User: The target is a thioredoxin-like protein.

Target sequence: MNSLLELNTTIRQKQDVIVMVTQDECAKCEILKSVIPLFEAEGDITKPVYVINLDDKDVDREKAVKLFDIMSTPVLIGYKDGELAKKFEDQVTPKNLMELDLL

Starting nanobody, numbered sequentially: QVQLQESGGGLVQPGGSLRLSCAASGFTVYDFFMSWVRQAPGEGREWVSYIWPGSDETYYARSVKGRFTIARDNVKNTLYLLMDSLKSDDTAVYYCARWAPDLKEGGVIIHWGQGTQVTVSS

Predicted starting complex, target first:
Amino acid sequence: MNSLLELNTTIRQKQDVIVMVTQDECAKCEILKSVIPLFEAEGDITKPVYVINLDDKDVDREKAVKLFDIMSTPVLIGYKDGELAKKFEDQVTPKNLMELDLL
Amino acid sequence: QVQLQESGGGLVQPGGSLRLSCAASGFTVYDFFMSWVRQAPGEGREWVSYIWPGSDETYYARSVKGRFTIARDNVKNTLYLLMDSLKSDDTAVYYCARWAPDLKEGGVIIHWGQGTQVTVSS
Repeated sequence: MNSLLELNTTIRQKQDVIVMVTQDECAKCEILKSVIPLFEAEGDITKPVYVINLDDKDVDREKAVKLFDIMSTPVLIGYKDGELAKKFEDQVTPKNLMELDLL
Repeated sequence: QVQLQESGGGLVQPGGSLRLSCAASGFTVYDFFMSWVRQAPGEGREWVSYIWPGSDETYYARSVKGRFTIARDNVKNTLYLLMDSLKSDDTAVYYCARWAPDLKEGGVIIHWGQGTQVTVSS
């Protein structure tokens, strides 16, 4: 799990990244997290994927919810050139991960 | 109780075709992330294909894309792997797998079938 500090640094350096926002007891979050290594091994995802769990003790939940405008989990967010370029937040699937990688 | 039974494996010549079946009981296939995974002799398990729950969204490993098709029959509660243009590199034991979220510990619990042998040889 990558930290919010590392994520912020990477975005400020204008690296293209994918962010997945999750929470505890989220069934789809657990499945989606488990497929990331499969996609990485196949080369289907080449950008870094940061997983931010809203229930992690090191995550300020209120700030994260406001920063990413979270209404449900999972949420997938693509950053390109330091800017939010795309967000998937309803009926998120692994296809959305691949779409963000192609931005 | 969750049960997965694979069938349809066998000996086939290169270029041949096979259809693998995975009969499921104790759960509804449509509602779960289902996958095919294979293991060649002396190697680790390699994912082959999966189908996303509640949809027709499918994914394939690069090594099988365009040759293999994952499908399910919701009436028979059965998962299939249609294999065409088989090569010797496809020789492996093929497993049907159900991925279930582990909400208590996090991550997933994978339920495996017993496997069915596919051998591609002239």

Advisor: All structures and binding changes here are computed predictions, not measurements.

User: What about tryptophan in place of the binder's Phe33 (CDR1) and methionine in place of Pro101 (CDR3)? Phe33 touches target Ile31 and Val35, and Pro101 touches target Ala27 and Ile31.

Advisor: This mutant ranks far worse, so the starting design remains the reference. No reliable pose emerges. Either larger side chain may crowd the target helix.

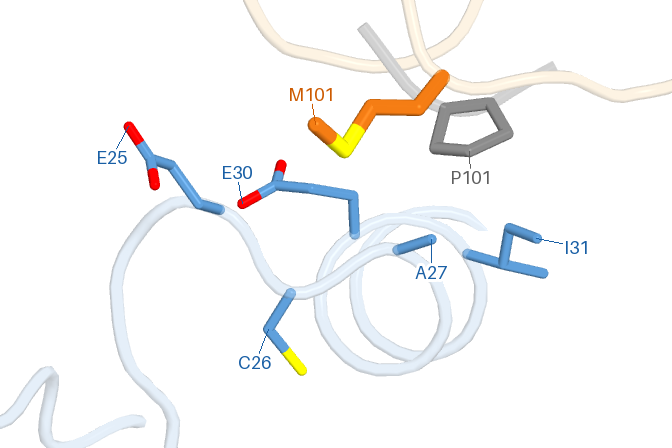
Methionine (orange) in place of Pro101 (gray), with target Ala27 and Ile31 (blue). Dashes in these pictures mark polar contacts in a single prediction; some don't hold up in repeat predictions, and the text doesn't count them.

User: And asparagine in place of Tyr59 (CDR2), with arginine in place of Gly106 (CDR3)? Tyr59 lies against target Phe39, Pro94 and Met98 and hydrogen-bonds to the Lys95 backbone. Gly106 grazes target Glu30.

Advisor: The pair is predicted to improve binding and becomes the reference. Asn59 makes little contact, but Arg106 forms salt bridges with target Asp24 and Asp56. Charge pairing plausibly outweighs the lost packing, though neither edit is isolated.

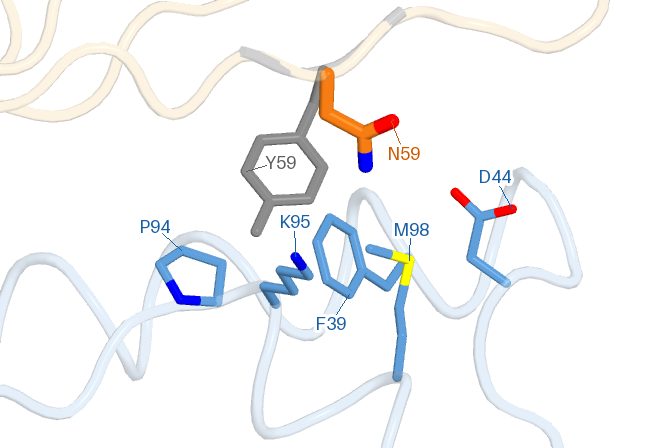
Asparagine in place of Tyr59, with target Phe39, Pro94 and Met98.

User: Tyrosine in place of Trp52 (CDR2), with serine in place of the salt-bridging Arg106? Trp52 touches target Lys28, Ile31, Leu32, Thr93 and Pro94.

Advisor: That ranks far worse, with no dependable pose. Both the smaller ring and the lost charge could contribute.

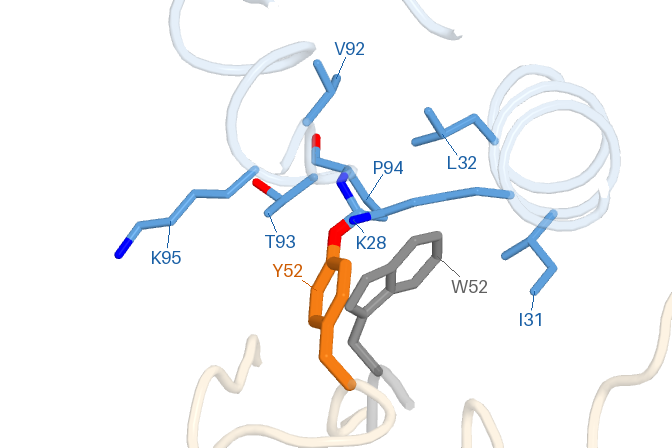
Tyrosine in place of Trp52, with target Ile31, Leu32 and Pro94.

User: Within CDR3, valine in place of Leu103, lysine in place of Arg106 and tyrosine in place of Gly107? Leu103 touches target Glu25 and Ala27, Arg106 holds both aspartates, and Gly107's backbone hydrogen-bonds to target Glu30.

Advisor: Together they are predicted to impair binding greatly. Val103 keeps its neighbors and adds target Cys26, but Lys106 reaches only Asp24 and Tyr107 loses the backbone bond. Those polar losses may be responsible.

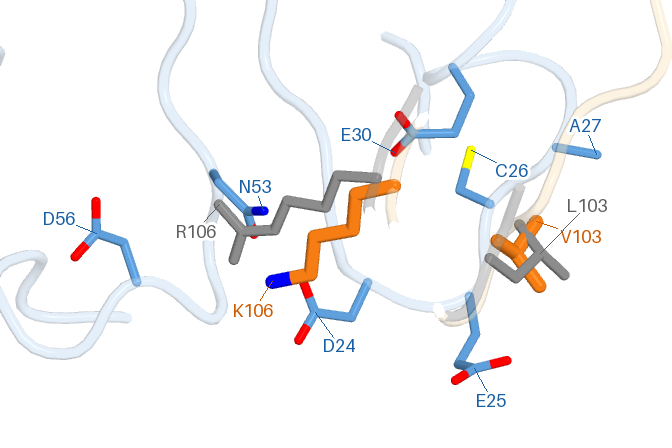
Valine in place of Leu103 and lysine in place of Arg106, with target Asp24, Ala27 and Asp56.

User: Isoleucine in place of Val108, which rests on target Ile31 from CDR3?

Advisor: It ranks about the same and is not kept. The extra carbon brings contact with target Glu30 and Ser34, without evident benefit.

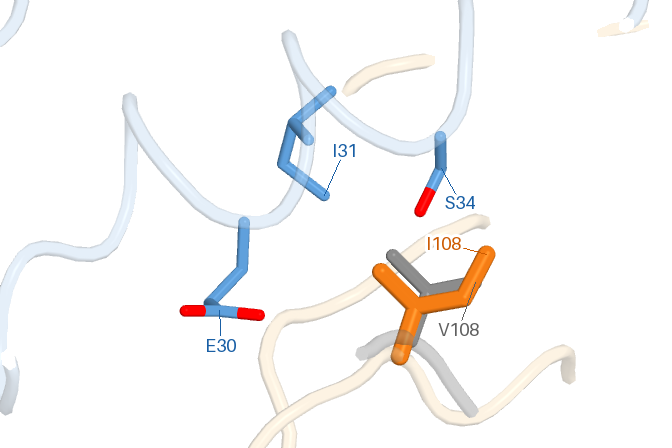
Isoleucine in place of Val108, with target Glu30, Ile31 and Ser34.

User: Tyrosine in place of Asn59, arginine in place of Trp99 and lysine in place of Arg106? Asn59 skims target Phe39, Asp44 and Met98, Trp99 (CDR3) touches target Ser34, and Arg106 bridges the aspartates.

Advisor: The ranking hardly moves, so the reference stands. Tyr59 regains its original contacts and Arg99 hydrogen-bonds to Ser34, while Lys106 loses target Asp56. Gains and losses may cancel.

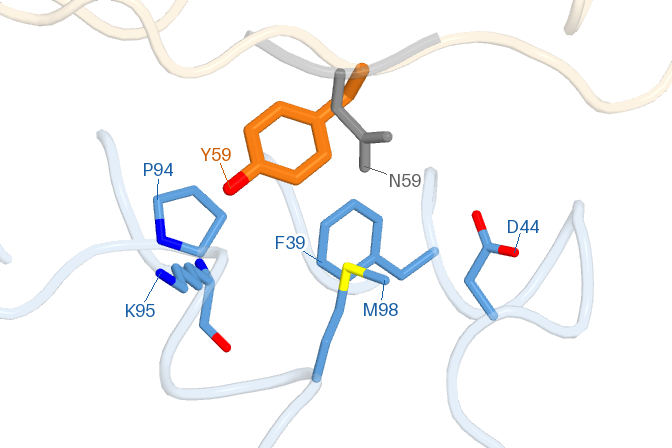
Tyrosine in place of Asn59, with target Phe39, Pro94 and Lys95.

User: Valine in place of the loosely engaged Asn59, and histidine in place of Gly107, which bonds to target Glu30?

Advisor: This mutant ranks far worse. Val59 meets target Lys95 and Met98, but the Glu30 bond disappears and binder Glu46 sits near target Glu42. The lost bond and like-charge repulsion could both hurt.

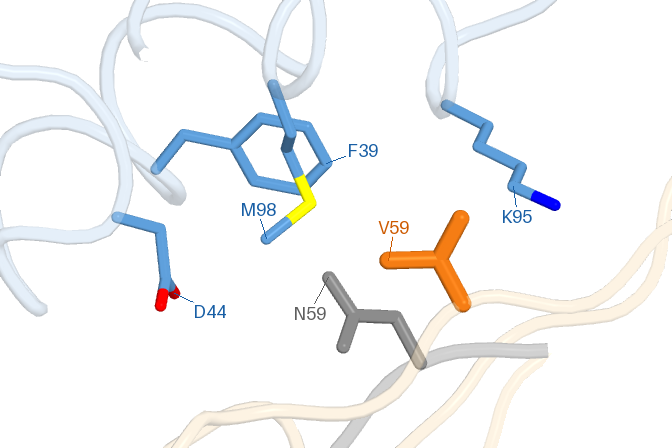
Valine in place of Asn59, with target Lys95 and Met98.

User: Leucine in place of Phe33, tyrosine in place of Asn59 and arginine in place of Trp99? On the target, Phe33 covers Ile31 and Val35, Asn59 touches little, and Trp99 meets Ser34.

Advisor: Predicted binding is essentially unchanged. Leu33 keeps only Ile31, but binder Trp52 picks up Val35, Tyr59 packs again and Arg99 bonds to Ser34, perhaps compensating.

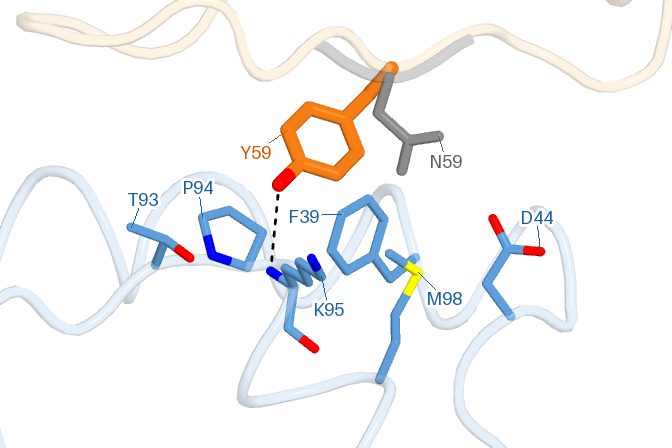
Tyrosine in place of Asn59, with target Phe39, Lys95 and Met98.

User: What if those same edits at 33 and 59 come with phenylalanine in place of Val29, a CDR1 residue without steady target contact?

Advisor: It ranks level with the reference. Phe29 also stays off the target, which may explain its tolerance, and Leu33 and Tyr59 behave as before.

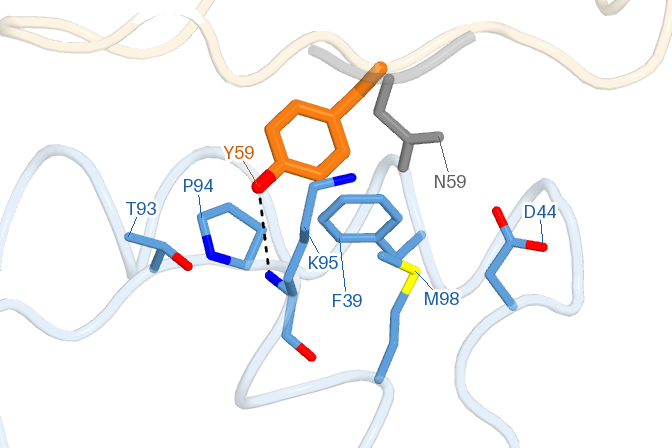
Tyrosine in place of Asn59, with target Phe39, Thr93 and Pro94.

User: Arginine in place of Trp99 alone, where the ring touches target Ser34?

Advisor: That is predicted to impair binding severely. Arg99 only brushes target Ile31, Ser34 and Leu38, possibly leaving its charge unsatisfied. It made hydrogen bonds in both mutants carrying Tyr59, so its effect seems to depend on context.

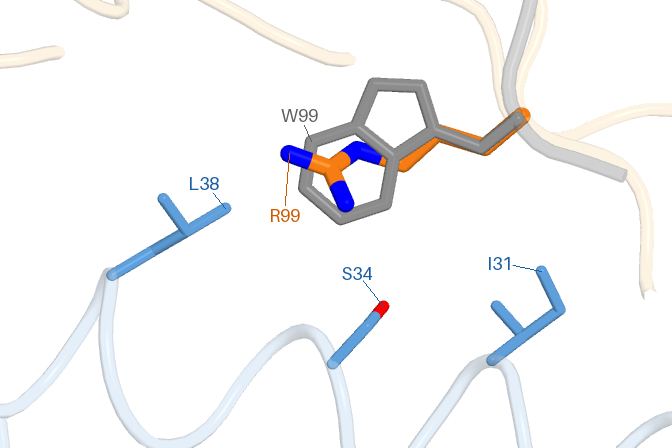
Arginine in place of Trp99, with target Ile31, Ser34 and Leu38.

User: Arginine in place of Trp52, which spans target Ile31, Leu32 and Pro94?

Advisor: It ranks far worse and finds no settled pose. This largely nonpolar patch probably suits a broad ring better than a flexible, charged chain.

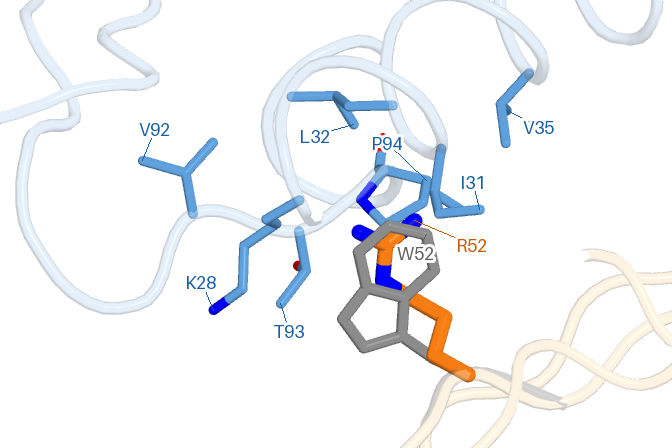
Arginine in place of Trp52, overlaid on the reference pose, with target Ile31, Leu32 and Pro94.

User: Glutamate in place of Val108, against target Ile31?

Advisor: The edit is predicted to impair binding sharply, leaving the pose uncertain. An acid likely fits poorly beside nonpolar Ile31 and the target's acidic Glu30.

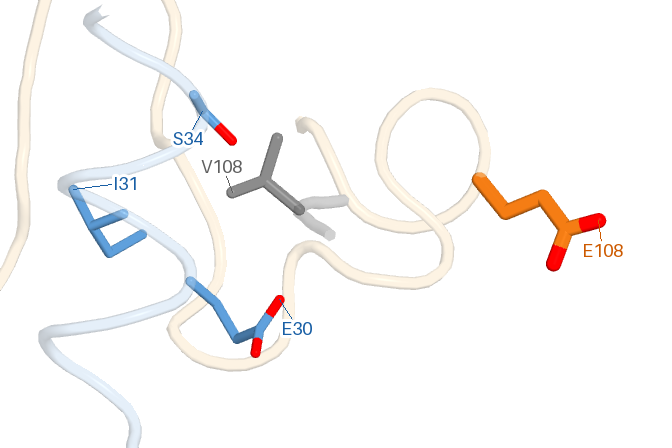
Glutamate in place of Val108, overlaid on the reference pose, with target Glu30 and Ile31.

User: Threonine in place of Glu57 (CDR2), and serine in place of that same Val108? Glu57 hydrogen-bonds to target Thr93 and the Lys95 backbone.

Advisor: These rank far worse, without a trustworthy pose. Threonine may be too short for those bonds and serine too polar for Ile31, but their effects cannot be separated.

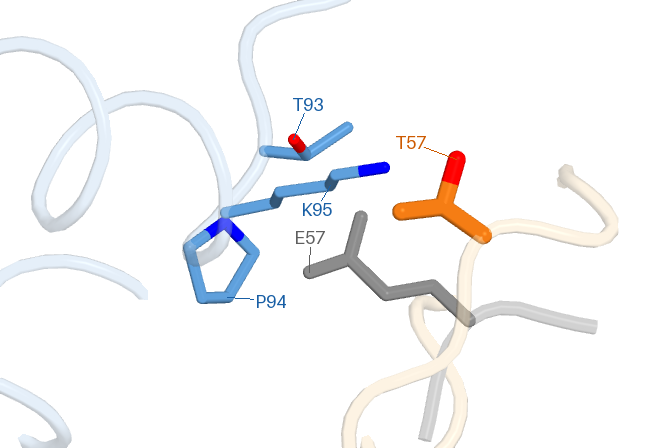
Threonine in place of Glu57, with target Thr93, Pro94 and Lys95.

User: Tryptophan in place of Asn59, isoleucine in place of Val108 and threonine in place of Ile109? Asn59 grazes the target, Val108 touches its Ile31, and Ile109 (CDR3) makes no steady contact.

Advisor: This mutant ranks better and becomes the reference. Trp59 lies against target Leu38, Phe39 and Glu42 and hydrogen-bonds to Asp44. Ile108 adds target Glu30 and Ser34, while Thr109 stays unengaged. Ile108 alone changed little, so Trp59 is a plausible contributor, but the gain belongs to the trio.

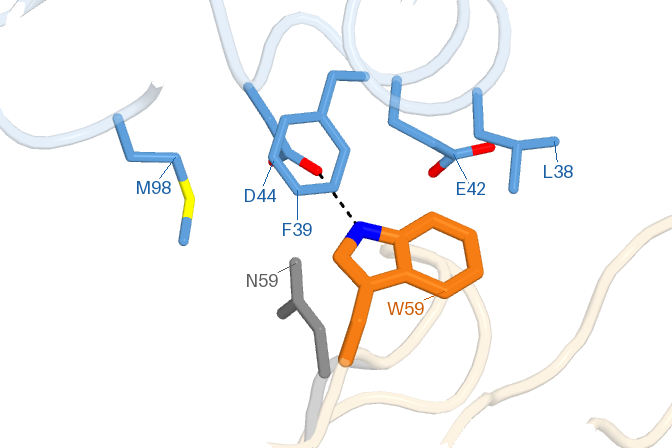
Tryptophan in place of Asn59, with target Leu38, Phe39, Glu42 and Asp44.

User: Leucine in place of Tyr50 (CDR2), and serine in place of Gly107? Tyr50 covers target Val35, Leu38, Phe39 and Pro94, and Gly107 bonds to target Glu30.

Advisor: The pair ranks worse. Ser107 preserves the backbone bond, whereas Leu50 retains only Leu38, so lost aromatic packing is the likelier cause.

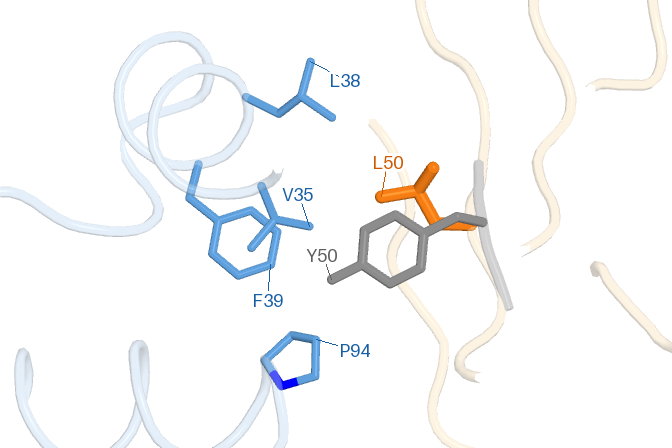
Leucine in place of Tyr50, with target Val35, Leu38, Phe39 and Pro94.

User: The same serine in place of Gly107, with leucine in place of Phe33, which touches target Ile31 and Val35?

Advisor: Little change in binding is predicted, and neither edit is kept. Leu33 holds Ile31 and Ser107 still bonds to target Glu30, suggesting that a small side chain fits at 107.

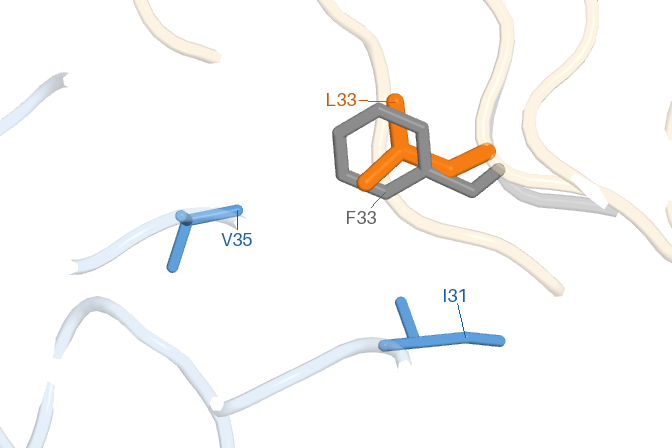
Leucine in place of Phe33, with target Ile31 and Val35.

User: And leucine in place of Phe33 by itself, over those two target residues?

Advisor: It also ranks about the same. Leucine keeps Ile31 and loses Val35, so the latter contact appears dispensable.

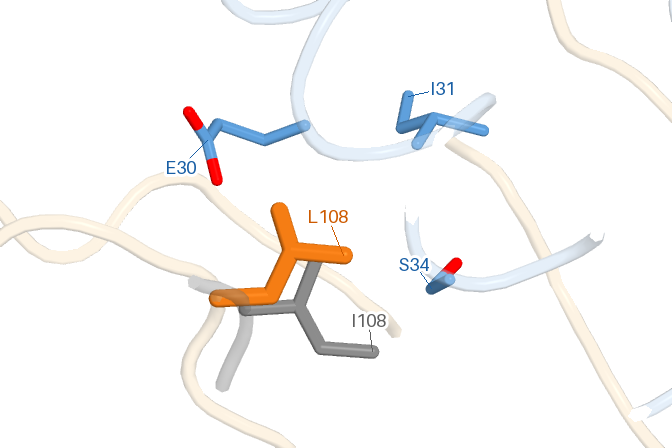
Leucine in place of Phe33, with target Ile31 and Val35.

User: Threonine in place of Tyr50, and leucine in place of Ile108? Tyr50 covers the patch around target Phe39, and Ile108 touches target Glu30, Ile31 and Ser34.

Advisor: The combination ranks far worse, with no reliable pose. Losing the ring probably hurts, although leucine's different branching may contribute.

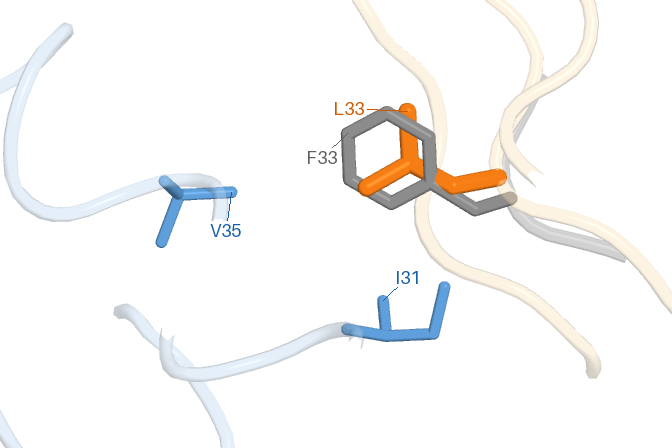
Leucine in place of Ile108, with target Glu30, Ile31 and Ser34.

User: Serine in place of Trp99, which now contacts target Ile31, Ser34, Val35 and Leu38?

Advisor: This edit is predicted to improve binding and is kept. Ser99 merely brushes Ile31, while binder Pro101 regains its packing there. Removing bulk may let CDR3 settle, but the contacts alone do not explain the gain.

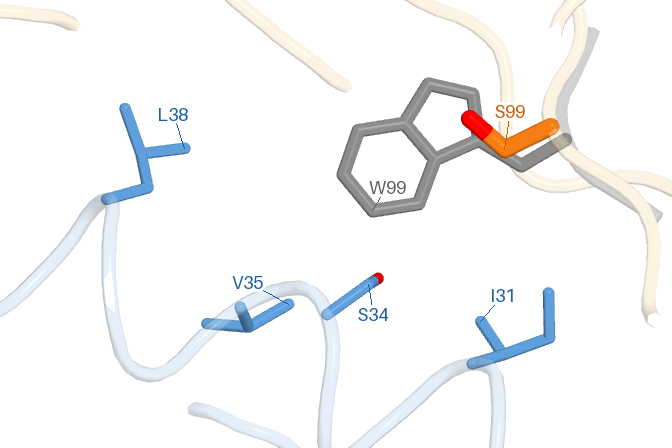
Serine in place of Trp99, with target Ile31, Ser34, Val35 and Leu38.

User: Which design ranks best overall?

Advisor: The one carrying Trp59, Ser99, Arg106, Ile108 and Thr109. It ranks far better than the start and has a confidently modelled interface.

Its sequence: QVQLQESGGGLVQPGGSLRLSCAASGFTVYDFFMSWVRQAPGEGREWVSYIWPGSDETWYARSVKGRFTIARDNVKNTLYLLMDSLKSDDTAVYYCARSAPDLKERGITIHWGQGTQVTVSS

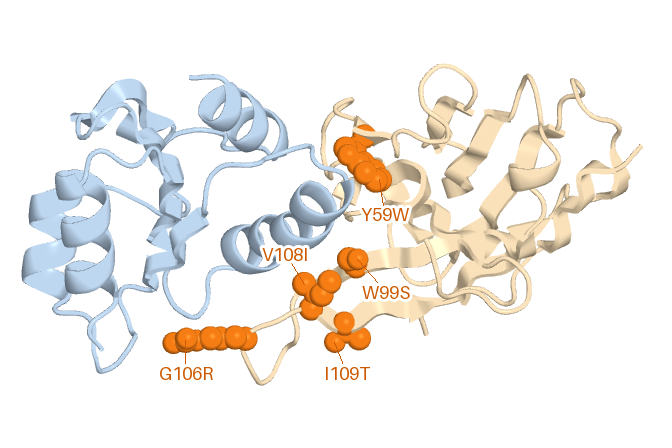
The final complex, with the target pale blue, the binder pale orange and the changed side chains as orange spheres.

User: What does this target want from a binder?

Advisor: The predictions favor aromatic cover from binder Tyr50 and Trp52 over target Ile31, Leu32, Val35, Leu38, Phe39 and Pro94. Trp59 extends that cover in the best design, and position 33 accepts phenylalanine or leucine. Around this core they favor binder Arg106 facing target Asp24 and Asp56, and binder Glu57 bonding to target Thr93 and Lys95. Glycine or serine at 107 preserves the bond to target Glu30, and valine or isoleucine suits 108.

They disfavor arginine at 52 and glutamate at 108. Judging from combined edits, bulky rings at 107 and smaller side chains at 50 or 52 are also best avoided. At 99, serine outranks tryptophan in the final setting despite touching less of the target.